Side-chain swaps in an antibody against a molybdopterin synthase subunit

The target is the molybdopterin synthase sulfur carrier subunit from Planctomycetota: MKVRVLFFASVADAAGTRSLDAELGNRATVADLRRKLEKDRPRLAGRLGKCAAAVNTVVVSPARALADGDEVAFLPPVSGGAE

The starting antibody Fv, numbered sequentially along each chain, is: VH: EVKLEESGGGLVQPGGSMKLSCAASGFTFSDYYMDWVRQSPEKGLEWVAEIQTKKNNYAIHYAESVKGRFTVSRDDSKSSVYLQMNSLRAEDTGIYYCSGFPFEYWGQGTLVTVSA VL: QVVLTQSPGIMSASPGEKVTITCSASSSVLYMYWFQQKPGTSPKLWIYSVSELASGVPARFRGSGSGTSYSLTISRMEAEDAATYYCQQAGDAPLTFGGGTKLEIK

Every structure and binding outcome here is a computer prediction, not a measurement.

The first variant swaps VL aspartate 92 to leucine in CDR-L3, where the aspartate only grazes target Asn26. Scoring this swap suggests much poorer binding, and no reliable complex emerges. So faint a contact does not explain the loss, and the starting design remains the template, the best design so far.

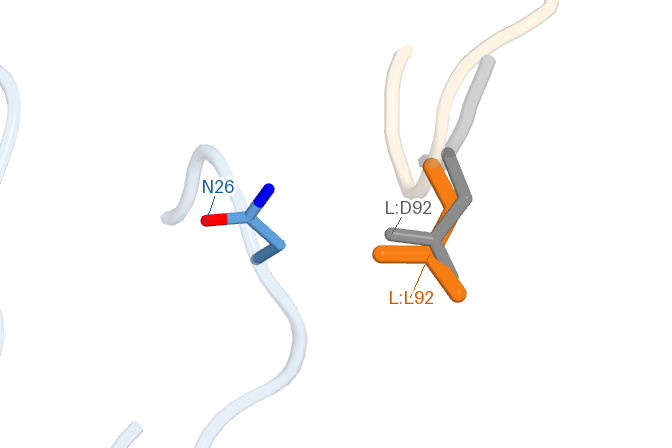
VL aspartate 92 to leucine near target Asn26, with the old side chain gray, the new one orange and target residues blue. Each close-up shows one of several predicted models, with close polar atoms joined by dashes; only those that persist from model to model count as bonds in the text.

Next come VH tyrosine 33 to phenylalanine and VL valine 50 to alanine. The tyrosine, in CDR-H1, rests on target Arg27 and hydrogen bonds to the Asn26 backbone, while the valine, in CDR-L2, leans on target Arg35. Together the swaps are a predicted improvement for binding, and both enter the template. The phenylalanine keeps the Arg27 contact without the hydrogen bond, the alanine hardly reaches Arg35, and VL Ser49 gains contact with target Ala31. Trimming may let the loops settle better, though neither swap can be credited alone.

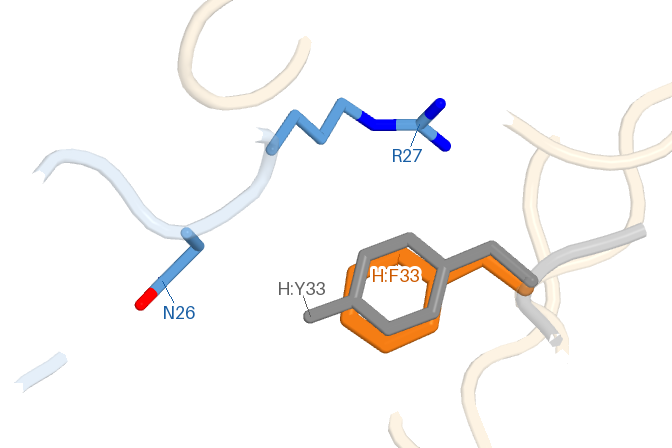
VH tyrosine 33 to phenylalanine, with target Asn26 and Arg27.

Another variant combines VH proline 102 to threonine with VL aspartate 92 to threonine. The CDR-H3 proline sits against target Thr29, and the aspartate now hydrogen bonds to the target's Asn26 backbone. The predicted verdict is a badly impaired binder, with no dependable placement. Losing the proline may loosen its loop, but the other swap could be responsible.

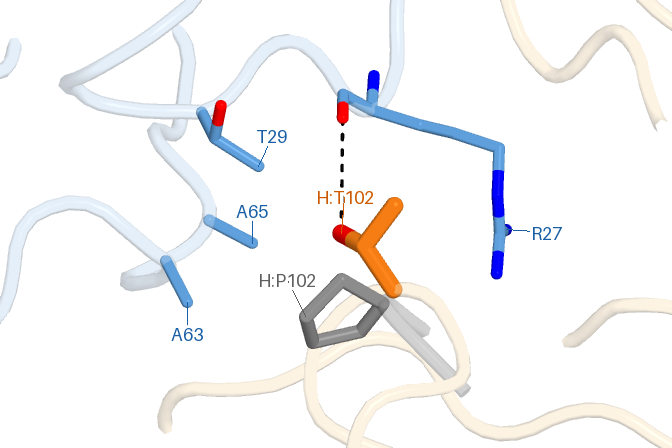
VH proline 102 to threonine, with target Arg27, Thr29, Ala63 and Ala65.

VH phenylalanine 33 to histidine is paired with VL glycine 91 to arginine. The ring lies on target Arg27, which the glycine just brushes. Modelling suggests far weaker binding and yields no convincing complex. One plausible cause is placing a bulky positive side chain beside the target's own arginine.

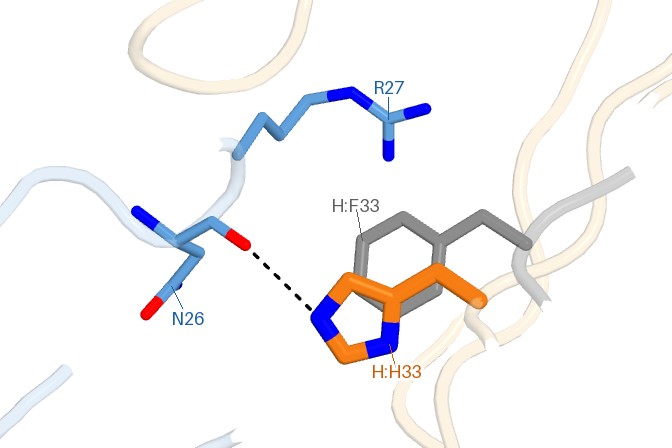
VH phenylalanine 33 to histidine, with target Asn26 and Arg27.

VH phenylalanine 101 to leucine changes a CDR-H3 ring that spans target Arg27, Ala28, Thr29 and Ala65. On its own, this swap is a large setback for predicted binding, leaving the pose uncertain. Leucine is still hydrophobic, so the position may need a flat ring more than a greasy surface.

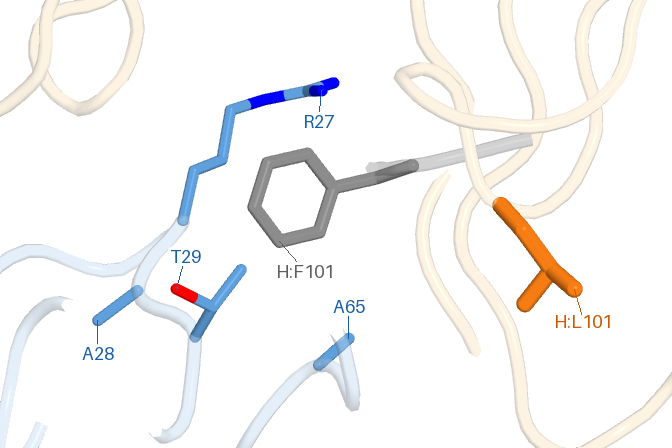
VH phenylalanine 101 to leucine, overlaid on the template's pose, with target Arg27, Ala28, Thr29 and Ala65.

Two swaps follow in VL, tyrosine 31 to histidine and tyrosine 48 to aspartate. The first tyrosine, in CDR-L1, covers target Gly25, Arg27, Ala28 and Asp32 and hydrogen bonds to the Gly25 backbone. The second, in the framework, meets target Ala31, Pro62 and Ala63. This variant is predicted to be a much poorer binder, without a trustworthy pose. Both replacements are smaller, and aspartate probably suits that nonpolar patch badly.

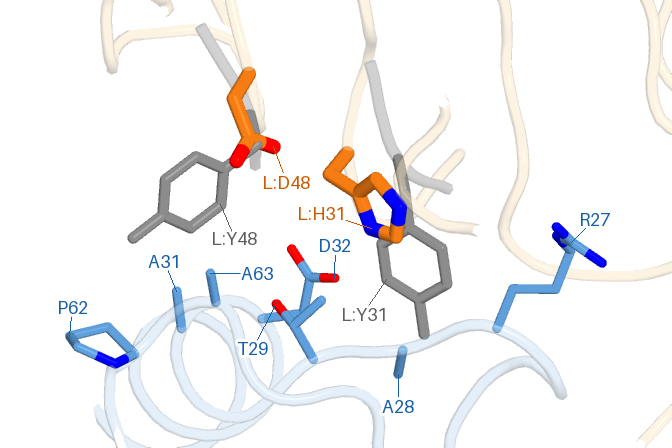
VL tyrosine 31 to histidine and tyrosine 48 to aspartate, with target residues including Arg27, Asp32, Pro62 and Ala63.

VH phenylalanine 33 to methionine and VH aspartate 35 to proline both alter partners of target Arg27, one touching it and the other forming a salt bridge. Scoring the pair suggests a steep drop in binding, and the antibody finds no settled position. The arginine loses both a ring and a countercharge, and proline could also distort the backbone.

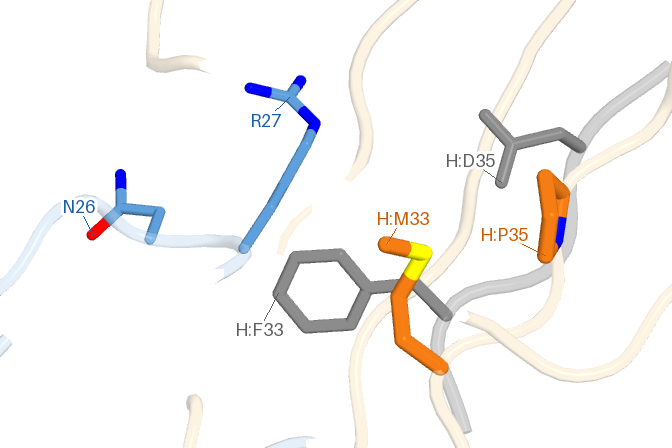
VH phenylalanine 33 to methionine and aspartate 35 to proline, with target Asn26 and Arg27.

VH phenylalanine 101 to histidine comes with VL aspartate 92 to asparagine. These replace the ring across target Arg27, Ala28, Thr29 and Ala65 and the acid bonded to the Asn26 backbone. Introduced together, they are a major setback for computed binding. With no reliable structure to inspect, the blame cannot be divided.

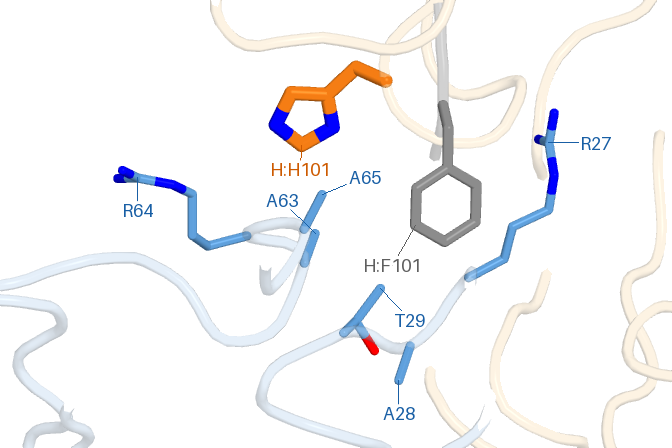
VH phenylalanine 101 to histidine, overlaid on the template's pose, with target residues including Arg27, Thr29 and Ala65.

VH phenylalanine 101 to histidine is also tried with VL alanine 90 to threonine, in CDR-L3. The phenylalanine covers the same four target residues, and the alanine scarcely meets target Arg27. The predicted verdict is a greatly improved binder, and this becomes the template. The histidine lies against Arg27 and hydrogen bonds to its backbone, while the threonine bonds to that arginine too. VL Gly91, Ser49 and Gly65 add hydrogen bonds to target Asn26, Ala31 and Arg35, respectively. Directed polar contacts seem to outweigh the lost packing. Since the previous variant shares the histidine, either the asparagine hurts there, the threonine helps here, or both.

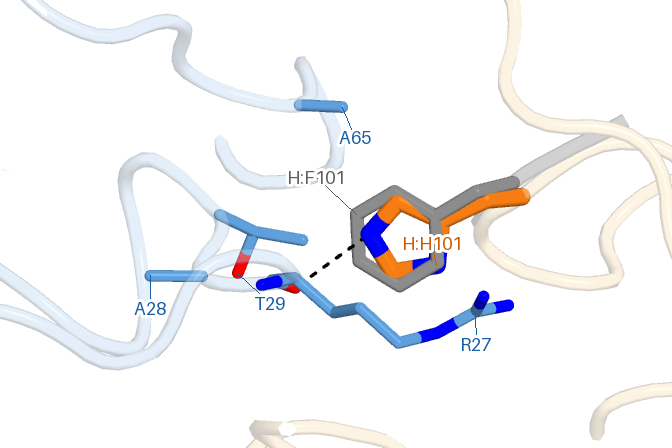
VH phenylalanine 101 to histidine, with target Arg27, Ala28, Thr29 and Ala65.

The next pair is VL leucine 30 to glutamate and VL aspartate 92 to glutamate. The leucine skims target Gly25, while the aspartate touches it and bonds to both the backbone and side chain of target Asn26. Modelling suggests much poorer binding. Neither glutamate holds a lasting contact, and VH Lys55 shifts from the target's Asp68 backbone to Asp70. Keeping the charge at VL 92 is not enough in this pairing, perhaps because the longer chain overshoots.

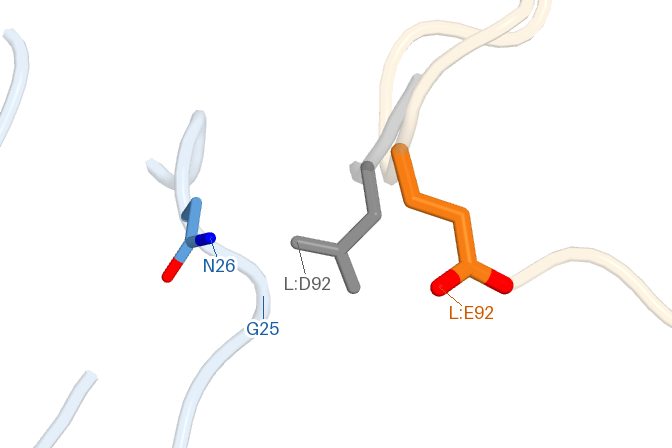
VL aspartate 92 to glutamate, with target Gly25 and Asn26.

VL tyrosine 48 to leucine replaces the framework ring that contacts target Ala31, Pro62 and Ala63 and now hydrogen bonds to the Ala63 backbone. This single swap is an improvement for predicted binding and joins the template. Leucine keeps both alanine contacts but gives up Pro62 and the hydrogen bond. VL Ser49 loses two bonds to the target backbone, but VL Tyr33 gains bonds to target Thr29 and Asp32, and VH Pro102 reaches Ala63. A smaller hydrophobic residue probably lets its neighbors move closer.

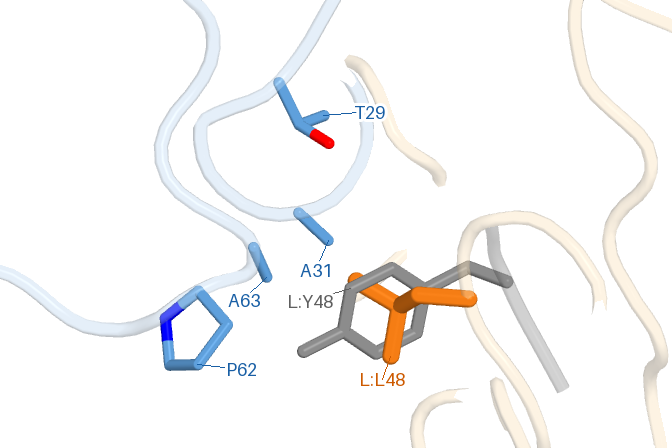
VL tyrosine 48 to leucine, with target Thr29, Ala31, Pro62 and Ala63.

VH lysine 55 to valine is combined with VL tyrosine 31 to lysine. The CDR-H2 lysine bonds to the target's Asp68 backbone, and the tyrosine bonds to target Gly25 while covering Ala28 and Asp32. The computed verdict is a severely impaired binder with no credible pose. Valine cannot make the lysine's bond, and lysine lacks the tyrosine's broad face, so either loss could matter.

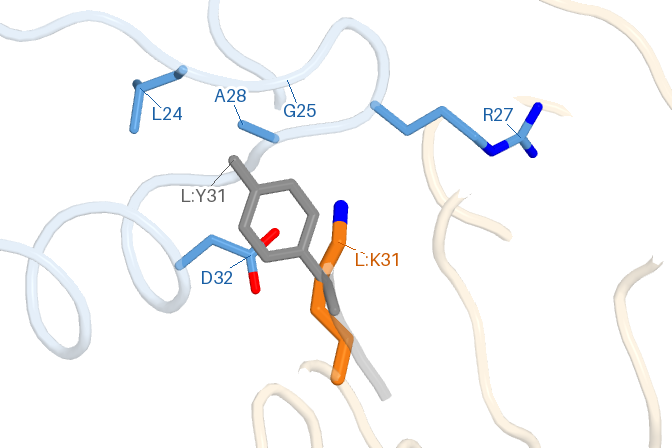
VL tyrosine 31 to lysine, with target residues including Gly25, Ala28 and Asp32.

VH glutamate 104 to tryptophan and VL aspartate 92 to tyrosine bring in two rings. The CDR-H3 glutamate lightly touches target Ser61 and Ala63, and the aspartate bonds to target Asn26. Scoring suggests essentially unchanged binding, so the template stays. The tryptophan rests on Ala63 and the tyrosine on target Gly25 and Asn26. New packing may offset the lost hydrogen bonds, so the aspartate is replaceable, at least in this combination.

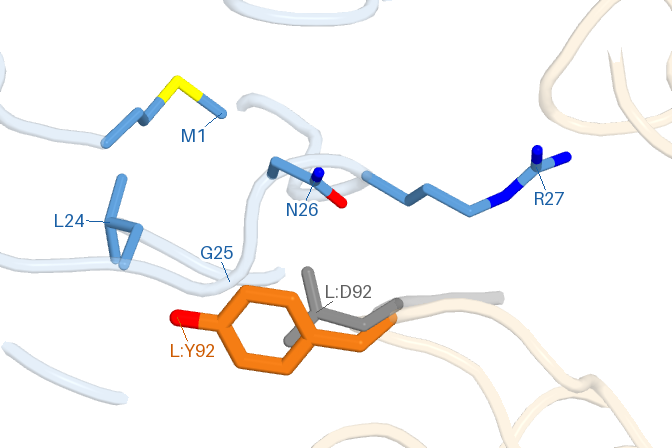
VL aspartate 92 to tyrosine, with target residues including Gly25, Asn26 and Arg27.

Two VH swaps follow, glutamate 50 to aspartate and proline 102 to phenylalanine. The CDR-H2 glutamate forms a salt bridge with target Arg27, and the proline touches target Thr29 and Ala63. Together they are a setback for predicted binding. The salt bridge survives, and the new ring spreads over target Arg27, Ala28, Thr29 and Ala65, but VH His101 loses its hydrogen bonds to Arg27. The ring may be crowding out the histidine.

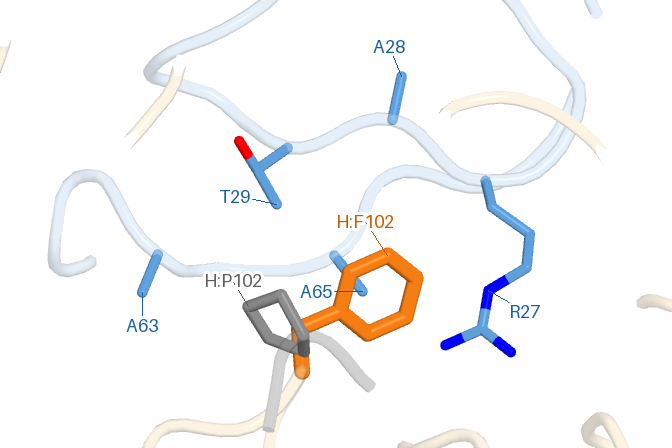
VH proline 102 to phenylalanine, with target Arg27, Ala28, Thr29, Ala63 and Ala65.

VH histidine 101 to phenylalanine and VL leucine 48 to tyrosine restore two starting residues. The histidine bonds to the backbone and side chain of target Arg27, and the leucine meets target Ala31 and Ala63. The model's verdict is a far weaker binder. Both rings regain their old contacts, but the histidine's bonds vanish, as do those from VL Tyr33 to target Thr29 and Asp32. That polar network seems worth more than wider packing, though the histidine's share is not isolated.

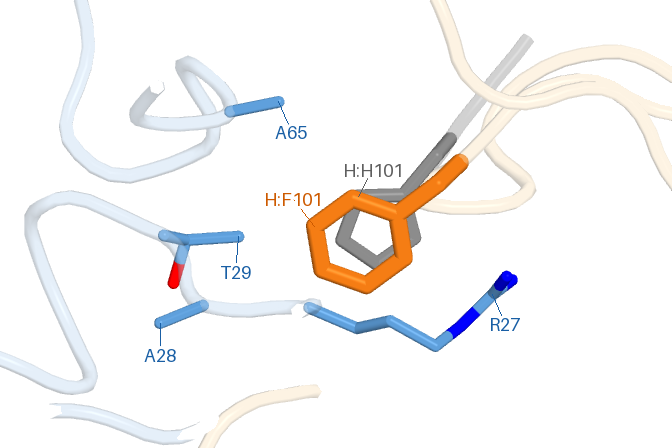
VH histidine 101 to phenylalanine, with target Arg27, Ala28, Thr29 and Ala65.

VL serine 49 to asparagine is paired with VL glycine 91 to phenylalanine. The serine sits against target Ala31 and bonds to Asp32, while the glycine makes backbone-to-backbone bonds with target Asn26 and Arg27. Modelling suggests a large fall in binding. The asparagine keeps a bond to Asp32, but the phenylalanine only touches target Gly25, and both VL 91 and VL Asp92 lose their hydrogen bonds. Bulk at the glycine's position probably pries the backbones apart.

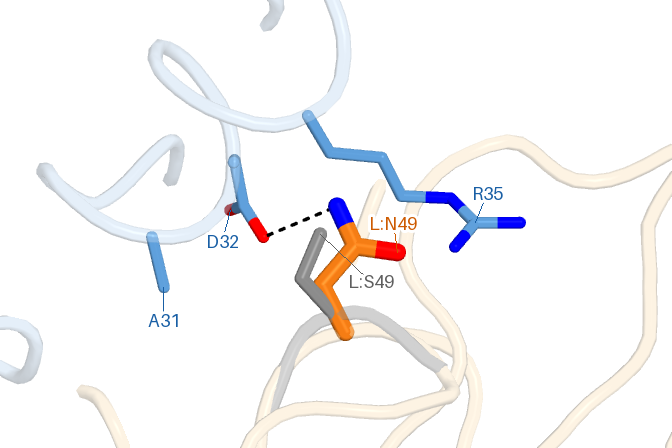
VL serine 49 to asparagine, with target Ala31, Asp32 and Arg35.

VL serine 49 to arginine and VL serine 51 to tryptophan enlarge two CDR-L2 residues that hydrogen bond to target Asp32 and Arg35, respectively. The pair is a large predicted setback, with no well-defined complex. There may be too little room against this target helix, even for an arginine that could pair with Asp32.

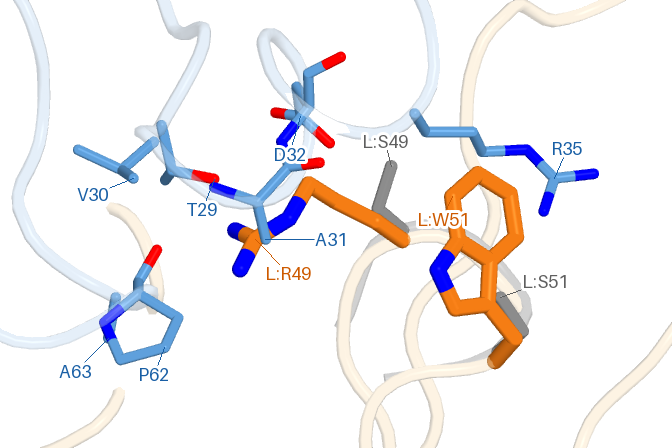
VL serine 49 to arginine and serine 51 to tryptophan, overlaid on the template's pose, with target residues including Ala31, Asp32 and Arg35.

VL tyrosine 31 to proline removes the ring that covers target Gly25, Ala28 and Asp32 and bonds to the Gly25 backbone. The predicted verdict is an impaired binder. Proline touches only target Arg35, and the hydrogen bonds of VL Gly91 and Ser51 disappear. The tyrosine likely helps seat the neighboring loops as well as making its own contacts.

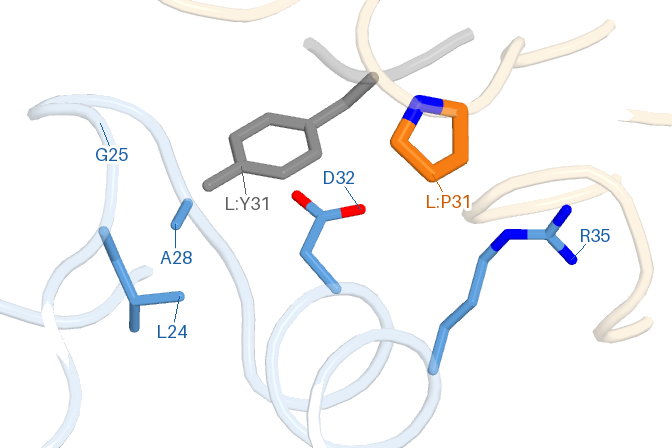
VL tyrosine 31 to proline, with target Leu24, Gly25, Ala28, Asp32 and Arg35.

The best design carries VH Phe33 and His101 with VL Leu48, Ala50 and Thr90. It has a confidently modelled interface and is predicted to bind far better than the start: VH: EVKLEESGGGLVQPGGSMKLSCAASGFTFSDYFMDWVRQSPEKGLEWVAEIQTKKNNYAIHYAESVKGRFTVSRDDSKSSVYLQMNSLRAEDTGIYYCSGHPFEYWGQGTLVTVSA VL: QVVLTQSPGIMSASPGEKVTITCSASSSVLYMYWFQQKPGTSPKLWILSASELASGVPARFRGSGSGTSYSLTISRMEAEDAATYYCQQTGDAPLTFGGGTKLEIK

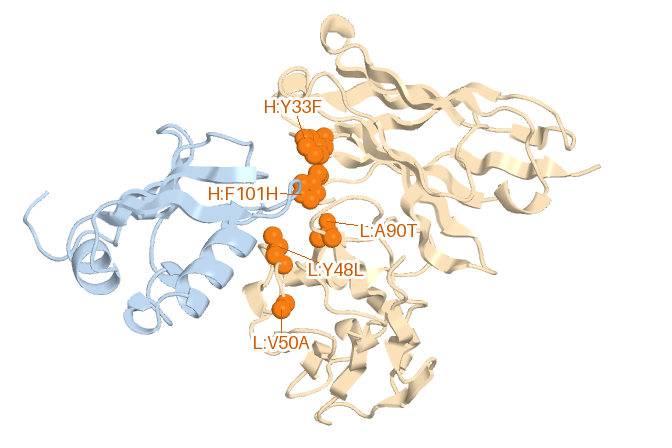
The final complex, with the target pale blue, the binder pale orange and side chains that differ from the start as orange spheres.

The predictions favor a binder built around target Arg27, with acids at VH 35 and 50, phenylalanine at VH 33, leucine at VL 95 and a hydrogen-bonding histidine at VH 101. The histidine's gain comes alongside VL Thr90, although the threonine's own bond is not evident in the final model.

Along the target loop from Gly25 to Arg27, they favor tyrosine at VL 31, glycine at VL 91 and aspartate at VL 92, where tyrosine is tolerated in one pairing. The nonpolar patch at target Ala31 and Ala63 suits compact residues, VL Leu48 and VH Pro102. The target helix bearing Asp32, Arg34 and Arg35 takes polar partners: VL Tyr33, small serines at VL 49 and 51, and a salt bridge from VL Glu52. VH Lys55 holds the target's Asp68 backbone.

The models argue against leucine at VH 101 or VL 92, against losing the tyrosine at VL 31 and, less certainly because those swaps come in pairs, against bulk at VL 49, 51 and 91 or VH 102. Extra packing is not predicted to pay when it displaces the hydrogen bonds around target Asn26, Arg27 and Asp32.